Design review of a minibinder against a PBS lyase HEAT-like repeat

The site on this PBS lyase HEAT-like repeat from Methanomicrobiales poses a problem of mixed chemistry. Its helices present aromatic rings and methionines close to acidic and basic side chains. An 84-residue minibinder meets them mainly with its first two helices, and at each position the benefit of covering nonpolar surface must be weighed against the cost of taking water from polar groups.

Target sequence: MPETHYKRLVSCDKAEKCSVALDLAKIGKPAYQYIVQSLADENEWVRMFMAEALGNIGDAQALPNLLPLLKDEDQMVRFMAAESLGNLGSKDAIPYLEEVCREDNCFVRVSAEEAIEKILK

Starting binder sequence: PSEAEIVAIVRQHAEMVVDFARRKKKVGKTPEQREAIIDALREVLEKYLDVVKDHNSPPVLAIKQWVKDELQKLIDELEELLAQ

The two are predicted to dock like this:
């Protein structure tokens, strides 16, 4: 039940956040709306796992939800957002990924460069 | 929070970083790009280890040693990938 997992994610203590987030992510497409809502979680690991989940689902409707994460404060979230945008395959992400390639650190740039290649192939 | 709770959280996060690295170890096409990935992961792991830097209990020492060993394994695996 995606709603039940989401309610646990919102209410659980810090020690359980990552485990519950992974359970929500494993549900996949049936949990789509809750995965999107969890992109705003204060915990960077939750945001990263949810960004990864959207990339695994691969639905282009997630584009506007993933783009802001390219500016997330946490570099692992930015890395995963770029990878997931590559998985979505929308050319609309390319200008944003190009900005990452110019301005982010080497770790995140690798993900953005590979995402652009994936989108253009 | 107790030391046991802090240690559990640190171990959980360290395990997640290592798992992330293993799933993404083929990202990057050049040795320099792969080294940048390893350096970023080491930085993240060091932040978690810093949370327990003043703790020297056996569980903390075990986590510190485990992180060191896993980073070395990842480095070795990446070197194998470069050698084909």
């Amino acid at each position: 039940m995606p709603e039940t997992h989401y309610k646990r994610l919102v209410s659980c203590d810090k020690a359980e956040k990552c485990s519950v987030a992974l359970d929500l992510a494993k549900i996949g497409k049936p949990a789509y709306q809750y995965i999107v809502q969890s992109l705003a979680d204060e915990n960077e690991w939750v945001r990263m796992f949810m960004a990864e989940a959207l990339g695994n689902i691969g639905d282009a409707q997630a584009l506007p939800n993933l783009l802001p994460l390219l500016k997330d404060e946490d570099q692992m979230v930015r890395f995963m957002a770029a990878e997931s945008l590559g998985n979505l395959g929308s050319k609309d992400a390319i200008p944003y990924l190009e900005e990452v390639c110019r301005e982010d650190n080497c770790f995140v740039r690798v993900s953005a460069e590979e995402a652009i290649e994936k989108i253009l192939k | 929070p107790s030391e046991a709770e802090i240690v559990a959280i640190v171990r959980q996060h360290a395990e997640m970083v290592v798992d992330f690295a293993r799933r993404k170890k083929k990202v990057g096409k050049t040795p320099e790009q792969r080294e940048a990935i390893i350096d970023a992961l080491r930085e993240v792991l060091e932040k978690y280890l810093d949370v327990v830097k003043d703790h020297n209990s056996p569980p903390v020492l075990a986590i510190k040693q485990w992180v060191k060993d896993e980073l070395q394994k990842l480095i070795d695996e990446l070197e194998e990938l470069l050698a084909q």

All structures and changes in binding described here are computed, and none is measured. Each variant is made from and compared with the incumbent, the best design so far.

1. The variant with K to Q at position 29 is predicted to behave as a compromised binder. In the starting design, this loop lysine forms a salt bridge with target E117. Neutral glutamine cannot preserve the charge pair, a plausible cost, although the variant has no reliable pose to confirm it. The starting design remains the incumbent.

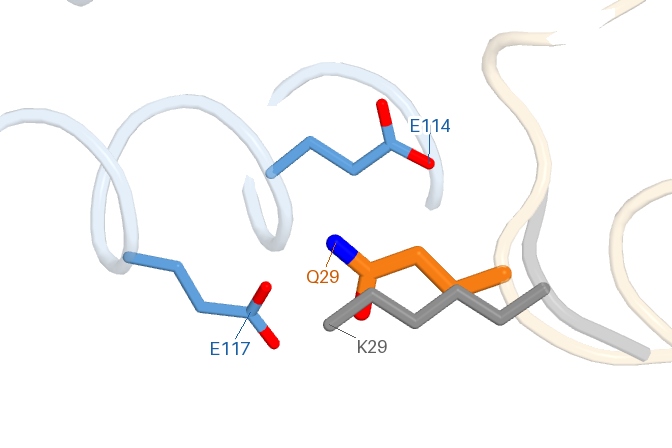
K to Q at position 29 is laid onto the earlier pose near target E114 and E117, with the old side chain gray, the new one orange and target residues blue. The close-ups each come from a single predicted structure, whose polar contacts are dashed; only those that persist from model to model count as bonds in the text.

2. Per the model, G to R at position 28 with A to Q at position 40 probably lowers affinity sharply. Binder G28, in a loop, grazes target V110 and E114, while binder A40 in helix 2 rests on target F107. Long polar replacements may crowd these spots, but the variant cannot be placed with confidence and neither edit is isolated. Both are dropped.

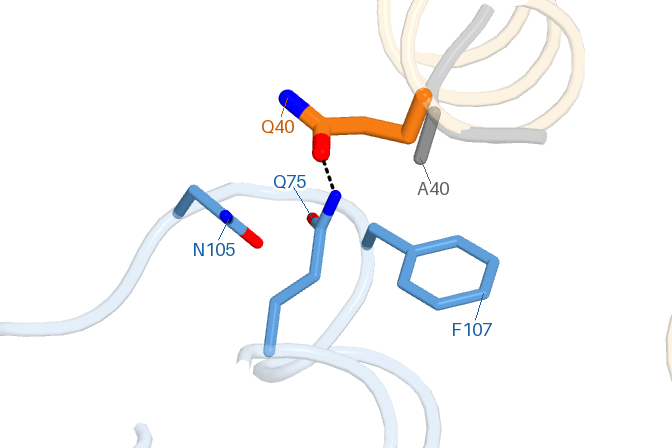
A to Q at position 40 is shown with target Q75, N105 and F107.

3. For the variant with F to R at position 20 and A to L at position 36, predicted affinity declines steeply. Binder F20 in helix 1 sits among target M48, M76, F79, M80 and F107, and binder A36 in helix 2 meets target C106. No dependable pose emerges. Putting a charge into that nonpolar cluster is a likely penalty, though the larger leucine may also contribute. Neither edit is kept.

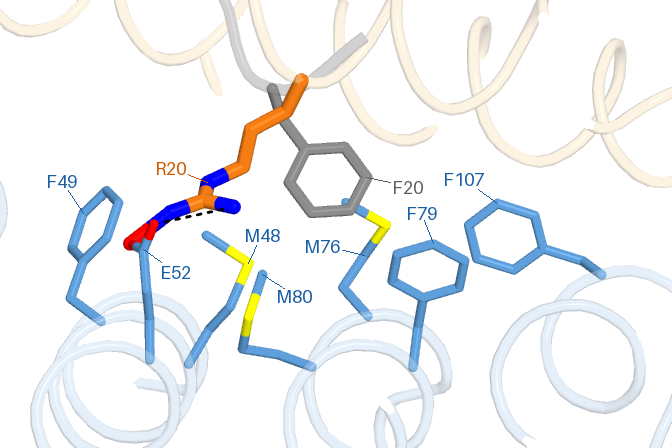
F to R at position 20 is shown with target residues including M48, M76, F79, M80 and F107.

4. With Y to F at position 48 in place, the binder is predicted to outperform the incumbent. The helix 2 tyrosine lies against target W45 and hydrogen-bonds to it, whereas phenylalanine only brushes it. The pose shifts: binder I9 gains packing against target E16 and S19, binder Q12 hydrogen-bonds to target S19, and binder F20 loses target F79. The benefit may therefore come from reseating the binder, since the local contact diminishes. This variant becomes the incumbent.

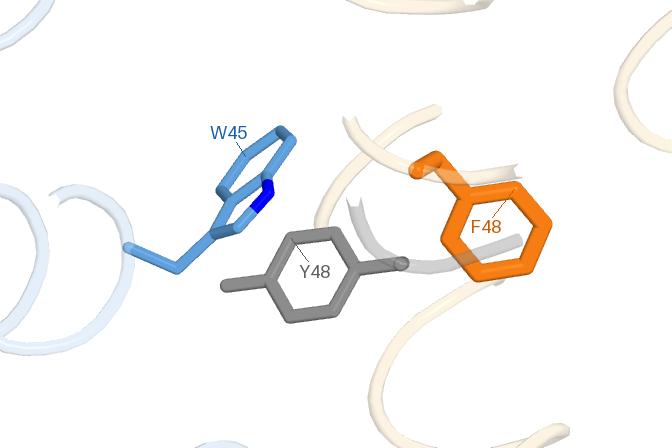
Y to F at position 48 is shown beside target W45, with the old binder laid onto the new pose.

5. Under A to T at position 40 and V to E at position 44, computed affinity moves far downward. In the incumbent, these helix 2 residues cover nonpolar surface, A40 on target F107 and V44 on target W45 and M76. Burying a carboxylate there would probably be costly, but the variant's pose is uncertain and threonine's share is unknown. Both edits are discarded.

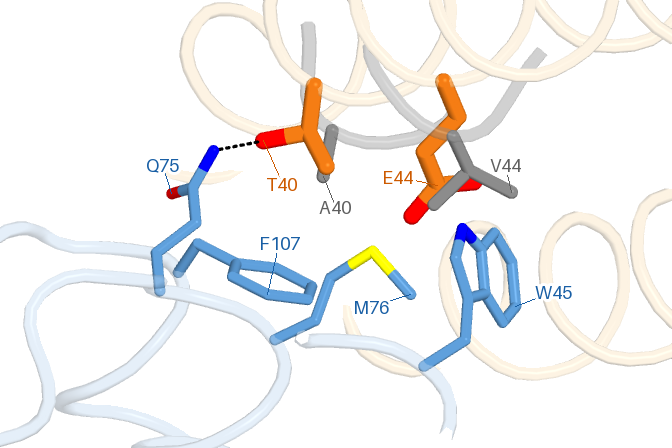
A to T at position 40 and V to E at position 44 are shown with target W45, Q75, M76 and F107.

6. The variant with F to Y at both positions 20 and 48 is modelled as a weaker binder. Binder Y20 keeps target M48 and M80 but loses M76, and binder Y48 still only skims target W45. Elsewhere, binder K47 picks up target M76 and binder I9 loses target A15. A hydroxyl may suit the methionine cluster poorly, though reversing the favorable edit at position 48 could also explain the result. The incumbent stands.

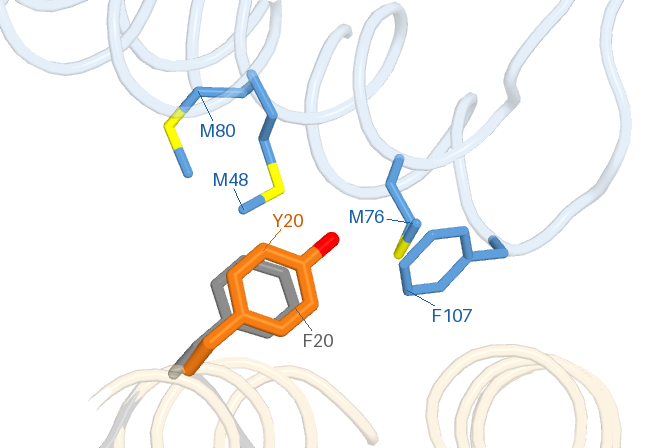
F to Y at position 20 is shown with target M48, M76, M80 and F107.

7. Per the model, Q to H at position 33 probably leaves affinity about the same. Both side chains reach from helix 2 to target C106 and V110, suggesting that either polar residue supplies similar packing. Binder Q33 stays.

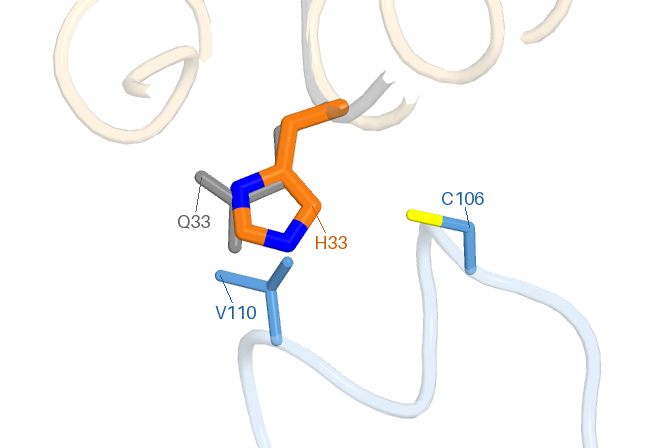
Q to H at position 33 is shown with target C106 and V110.

8. For the variant with H to F at position 13 and A to V at position 40, predicted affinity improves. In helix 1, binder F13 keeps histidine's contacts with target C18 and W45 and adds target F49. Binder V40 rests on target F107, as alanine does. Binder D50 gains a salt bridge with target K14, while binder M16 and V44 lose target F49 and M76, respectively. Both edits bring more nonpolar surface to aromatic partners, so either could be responsible. Both pass into the new incumbent.

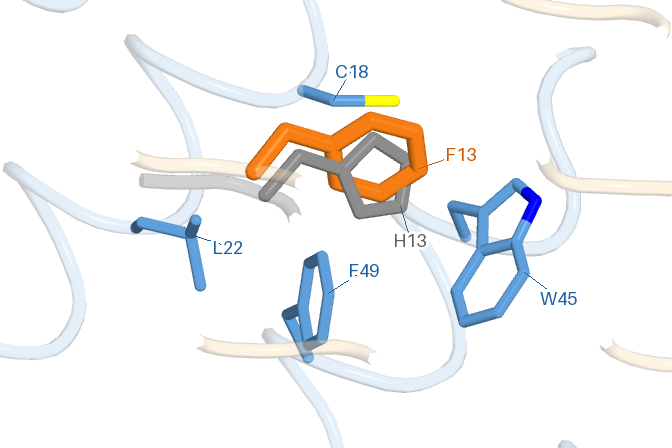
H to F at position 13 is shown with target C18, L22, W45 and F49.

9. With F to Y at position 48 and V to D at position 51, the binder is expected to underperform the incumbent. Binder Y48 makes no lasting target contact. In helix 2, V51 packs against target K14 and A15, whereas aspartate only grazes these and target N43 and W45. The bridge from binder D50 to target K14 goes, as does binder I9's contact with target A15, although binder M16 and K47 gain target F49 and M76, respectively. Lost valine packing and the restored tyrosine may both matter. Neither edit is retained.

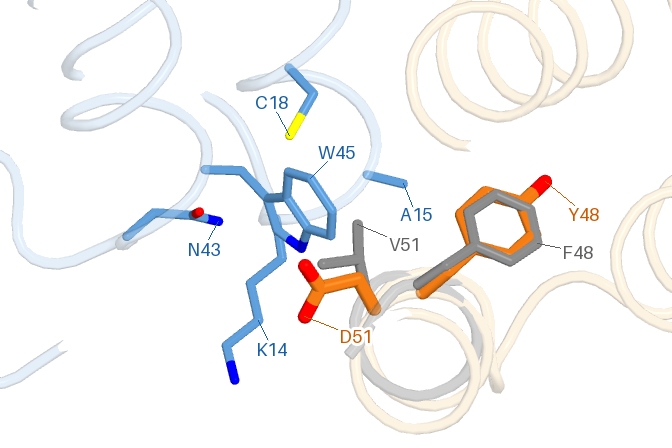
V to D at position 51 and F to Y at position 48 are shown with target K14, A15, C18, N43 and W45.

10. Under V to I at position 17 and E to V at position 32, modelled affinity falls a long way. Binder position 17, in helix 1, contacts target W45 with either side chain. In helix 2, V32 preserves glutamate's packing against target C106 but gives up its salt bridge with target R109. That is the evident loss, although this pair alone cannot apportion the cost. The incumbent is unchanged.

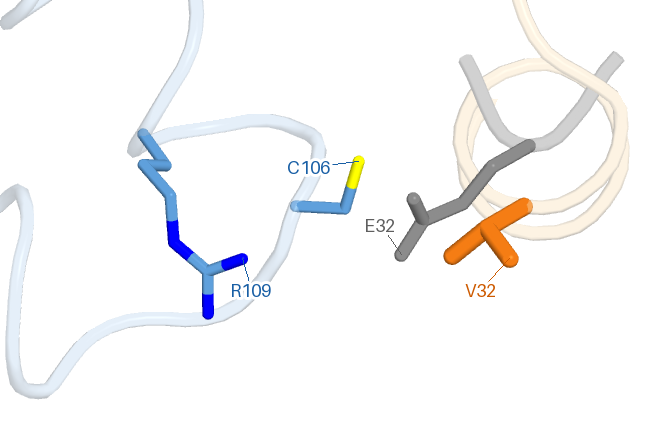
E to V at position 32 is shown with target C106 and R109.

11. The variant with V to I at position 17 alone is predicted to behave as a compromised binder. Contact with target W45 persists and binder Q12 gains packing against target S19, so the contacts do not explain the decline. The loss is smaller than in variant 10, which suggests that removing binder E32 carries its own cost. Binder V17 stays.

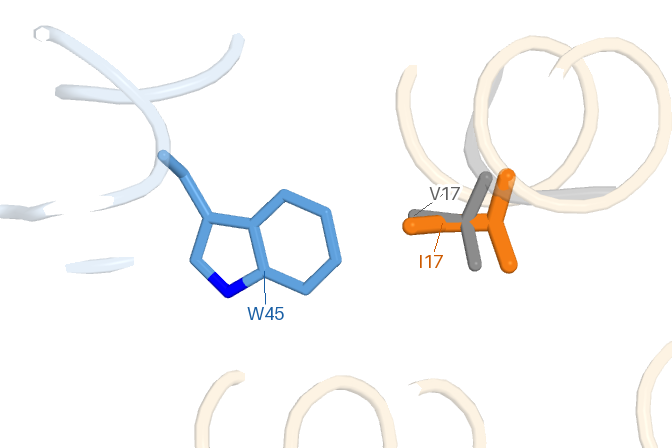
V to I at position 17 is shown with target W45.

12. Per the model, K to I at position 24 probably boosts affinity greatly. The helix 1 lysine lies on target F79 and forms a salt bridge with target E83. Isoleucine gives up the bridge and contacts both target F79 and F107. Binder F20 and V27 also gain target F79, and binder M16 regains target F49. A branched hydrocarbon apparently fits these rings well enough to outweigh the charge pair. This variant becomes the incumbent.

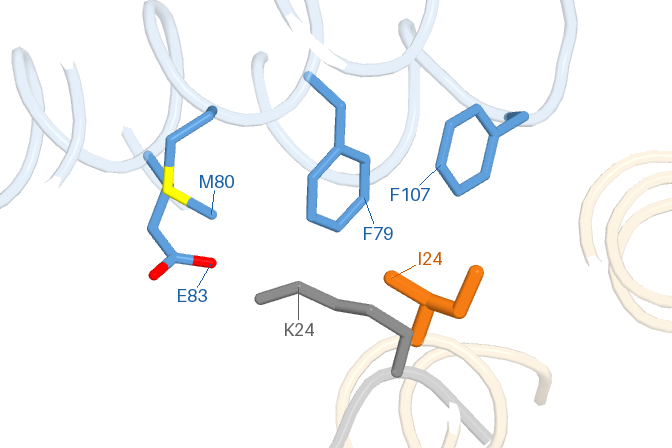
K to I at position 24 is shown with target F79, M80, E83 and F107.

13. For the variant with V to K at position 27, predicted affinity holds roughly steady. This helix 1 position keeps target F79 and V110, and lysine adds packing and a salt bridge with target E114. The cost of desolvating and ordering a flexible charged side chain may cancel the gain. Binder V27 is retained.

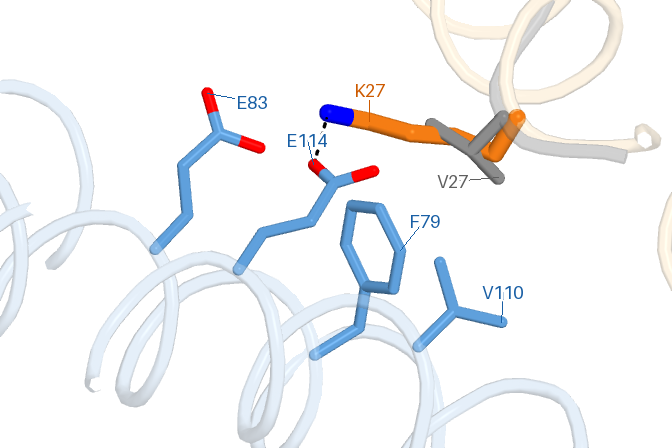
V to K at position 27 is shown with target F79, E83, V110 and E114.

14. With V to L at position 17 in place, the binder is predicted to underperform the incumbent. Leucine still meets target W45, but the hydrogen bond from binder H55 to target D13 disappears. Since isoleucine also fares worse, the space beside the tryptophan may favor valine's smaller size. The edit is dropped.

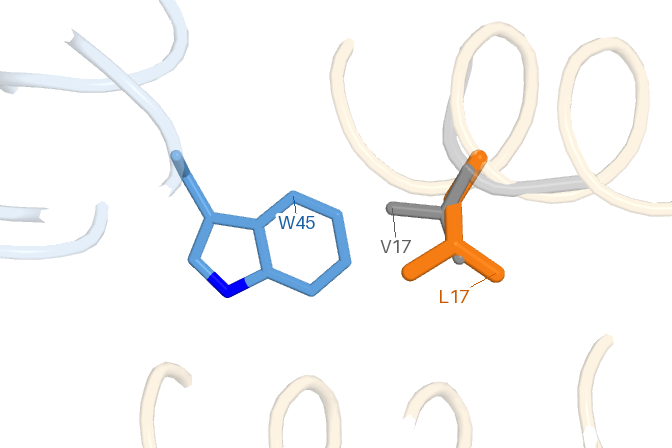
V to L at position 17 is shown with target W45.

15. Under I to K at position 24 and K to N at position 47, computed affinity moves sharply downward. Binder K24 touches target F79 and F107 and restores the bridge to target E83, yet binder F20 and V27 lose target F79. In helix 2, N47 stays on target W45 but trades lysine's salt bridges with target E44 and D74 for a hydrogen bond to E44. Undoing variant 12 could account for a large loss alone, so asparagine's effect is unresolved. Neither edit is kept.

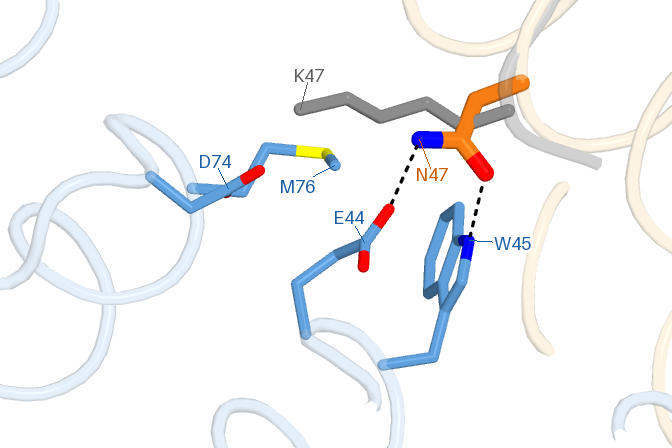
K to N at position 47 is shown with target E44, W45, D74 and M76.

16. The variant with V to M at position 27 is modelled as roughly equivalent to the incumbent. Methionine keeps target F79 and V110 and extends to target E114. As with lysine, the extra reach seems to bring little, and valine stays.

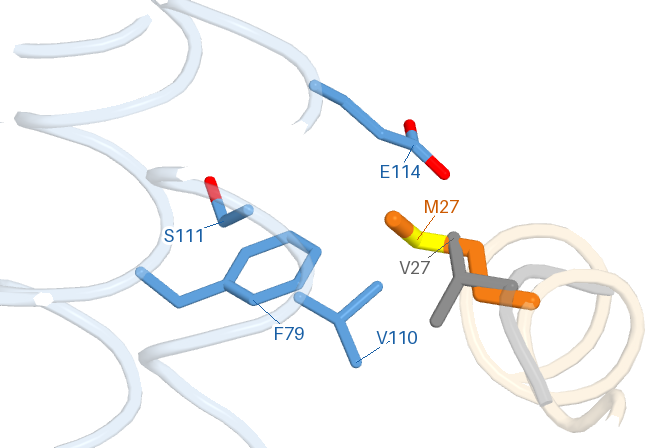
V to M at position 27 is shown with target F79, V110, S111 and E114.

17. Per the model, N to D at position 56 probably has little effect on affinity. Neither side chain at this binder loop position holds a contact with the target, which may explain why the added charge is tolerated. The edit is not carried forward.

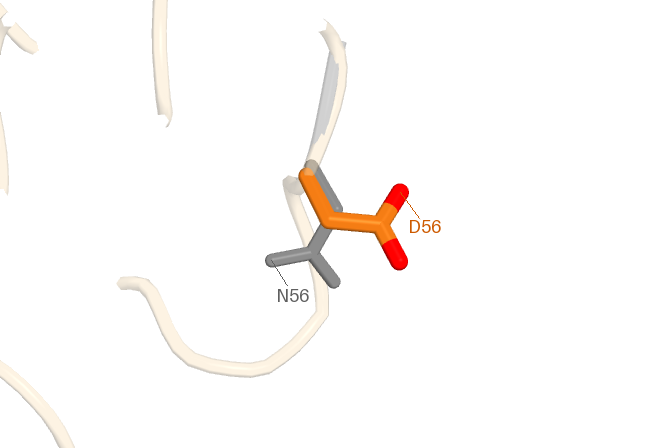
N to D at position 56 is shown, with no target residue near enough to draw.

The best design overall is variant 12, which has a confidently modelled interface and is predicted to bind far better than the start. It carries H to F at position 13, K to I at position 24, A to V at position 40 and Y to F at position 48.

Final binder sequence: PSEAEIVAIVRQFAEMVVDFARRIKKVGKTPEQREAIIDVLREVLEKFLDVVKDHNSPPVLAIKQWVKDELQKLIDELEELLAQ

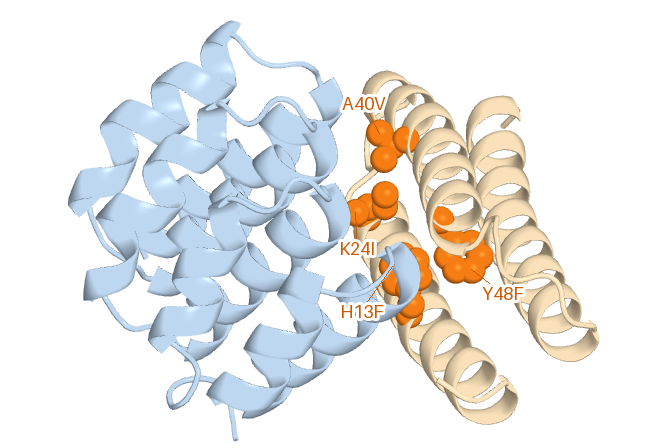
The final complex is shown with the target pale blue, the binder pale orange and side chains that differ from the start as orange spheres.

The predictions favor a nonpolar face on binder helix 1: F13 against target C18, W45 and F49, a compact V17 on target W45, F20 among target M48, M76, F79 and M80, and I24 on target F79 and F107. On helix 2 they favor phenylalanine over tyrosine at position 48, with small hydrophobic residues at 40, 44 and 51. Single edits support binder V17, I24 and F48, while the other preferences rest on paired edits.

Around that face, the favored design pairs binder E32 with target R109, binder K47 with target E44 and D74, and binder D50 with target K14, with the best evidence for the first pair. Binder positions 27, 33 and 56 tolerate the replacements tried. The predictions argue against enlarging binder V17, replacing binder K29 with glutamine, or giving up hydrophobic packing at position 24 for a salt bridge. Less directly, they disfavor charge at binder positions 20, 44 and 51, and polar side chains at position 40.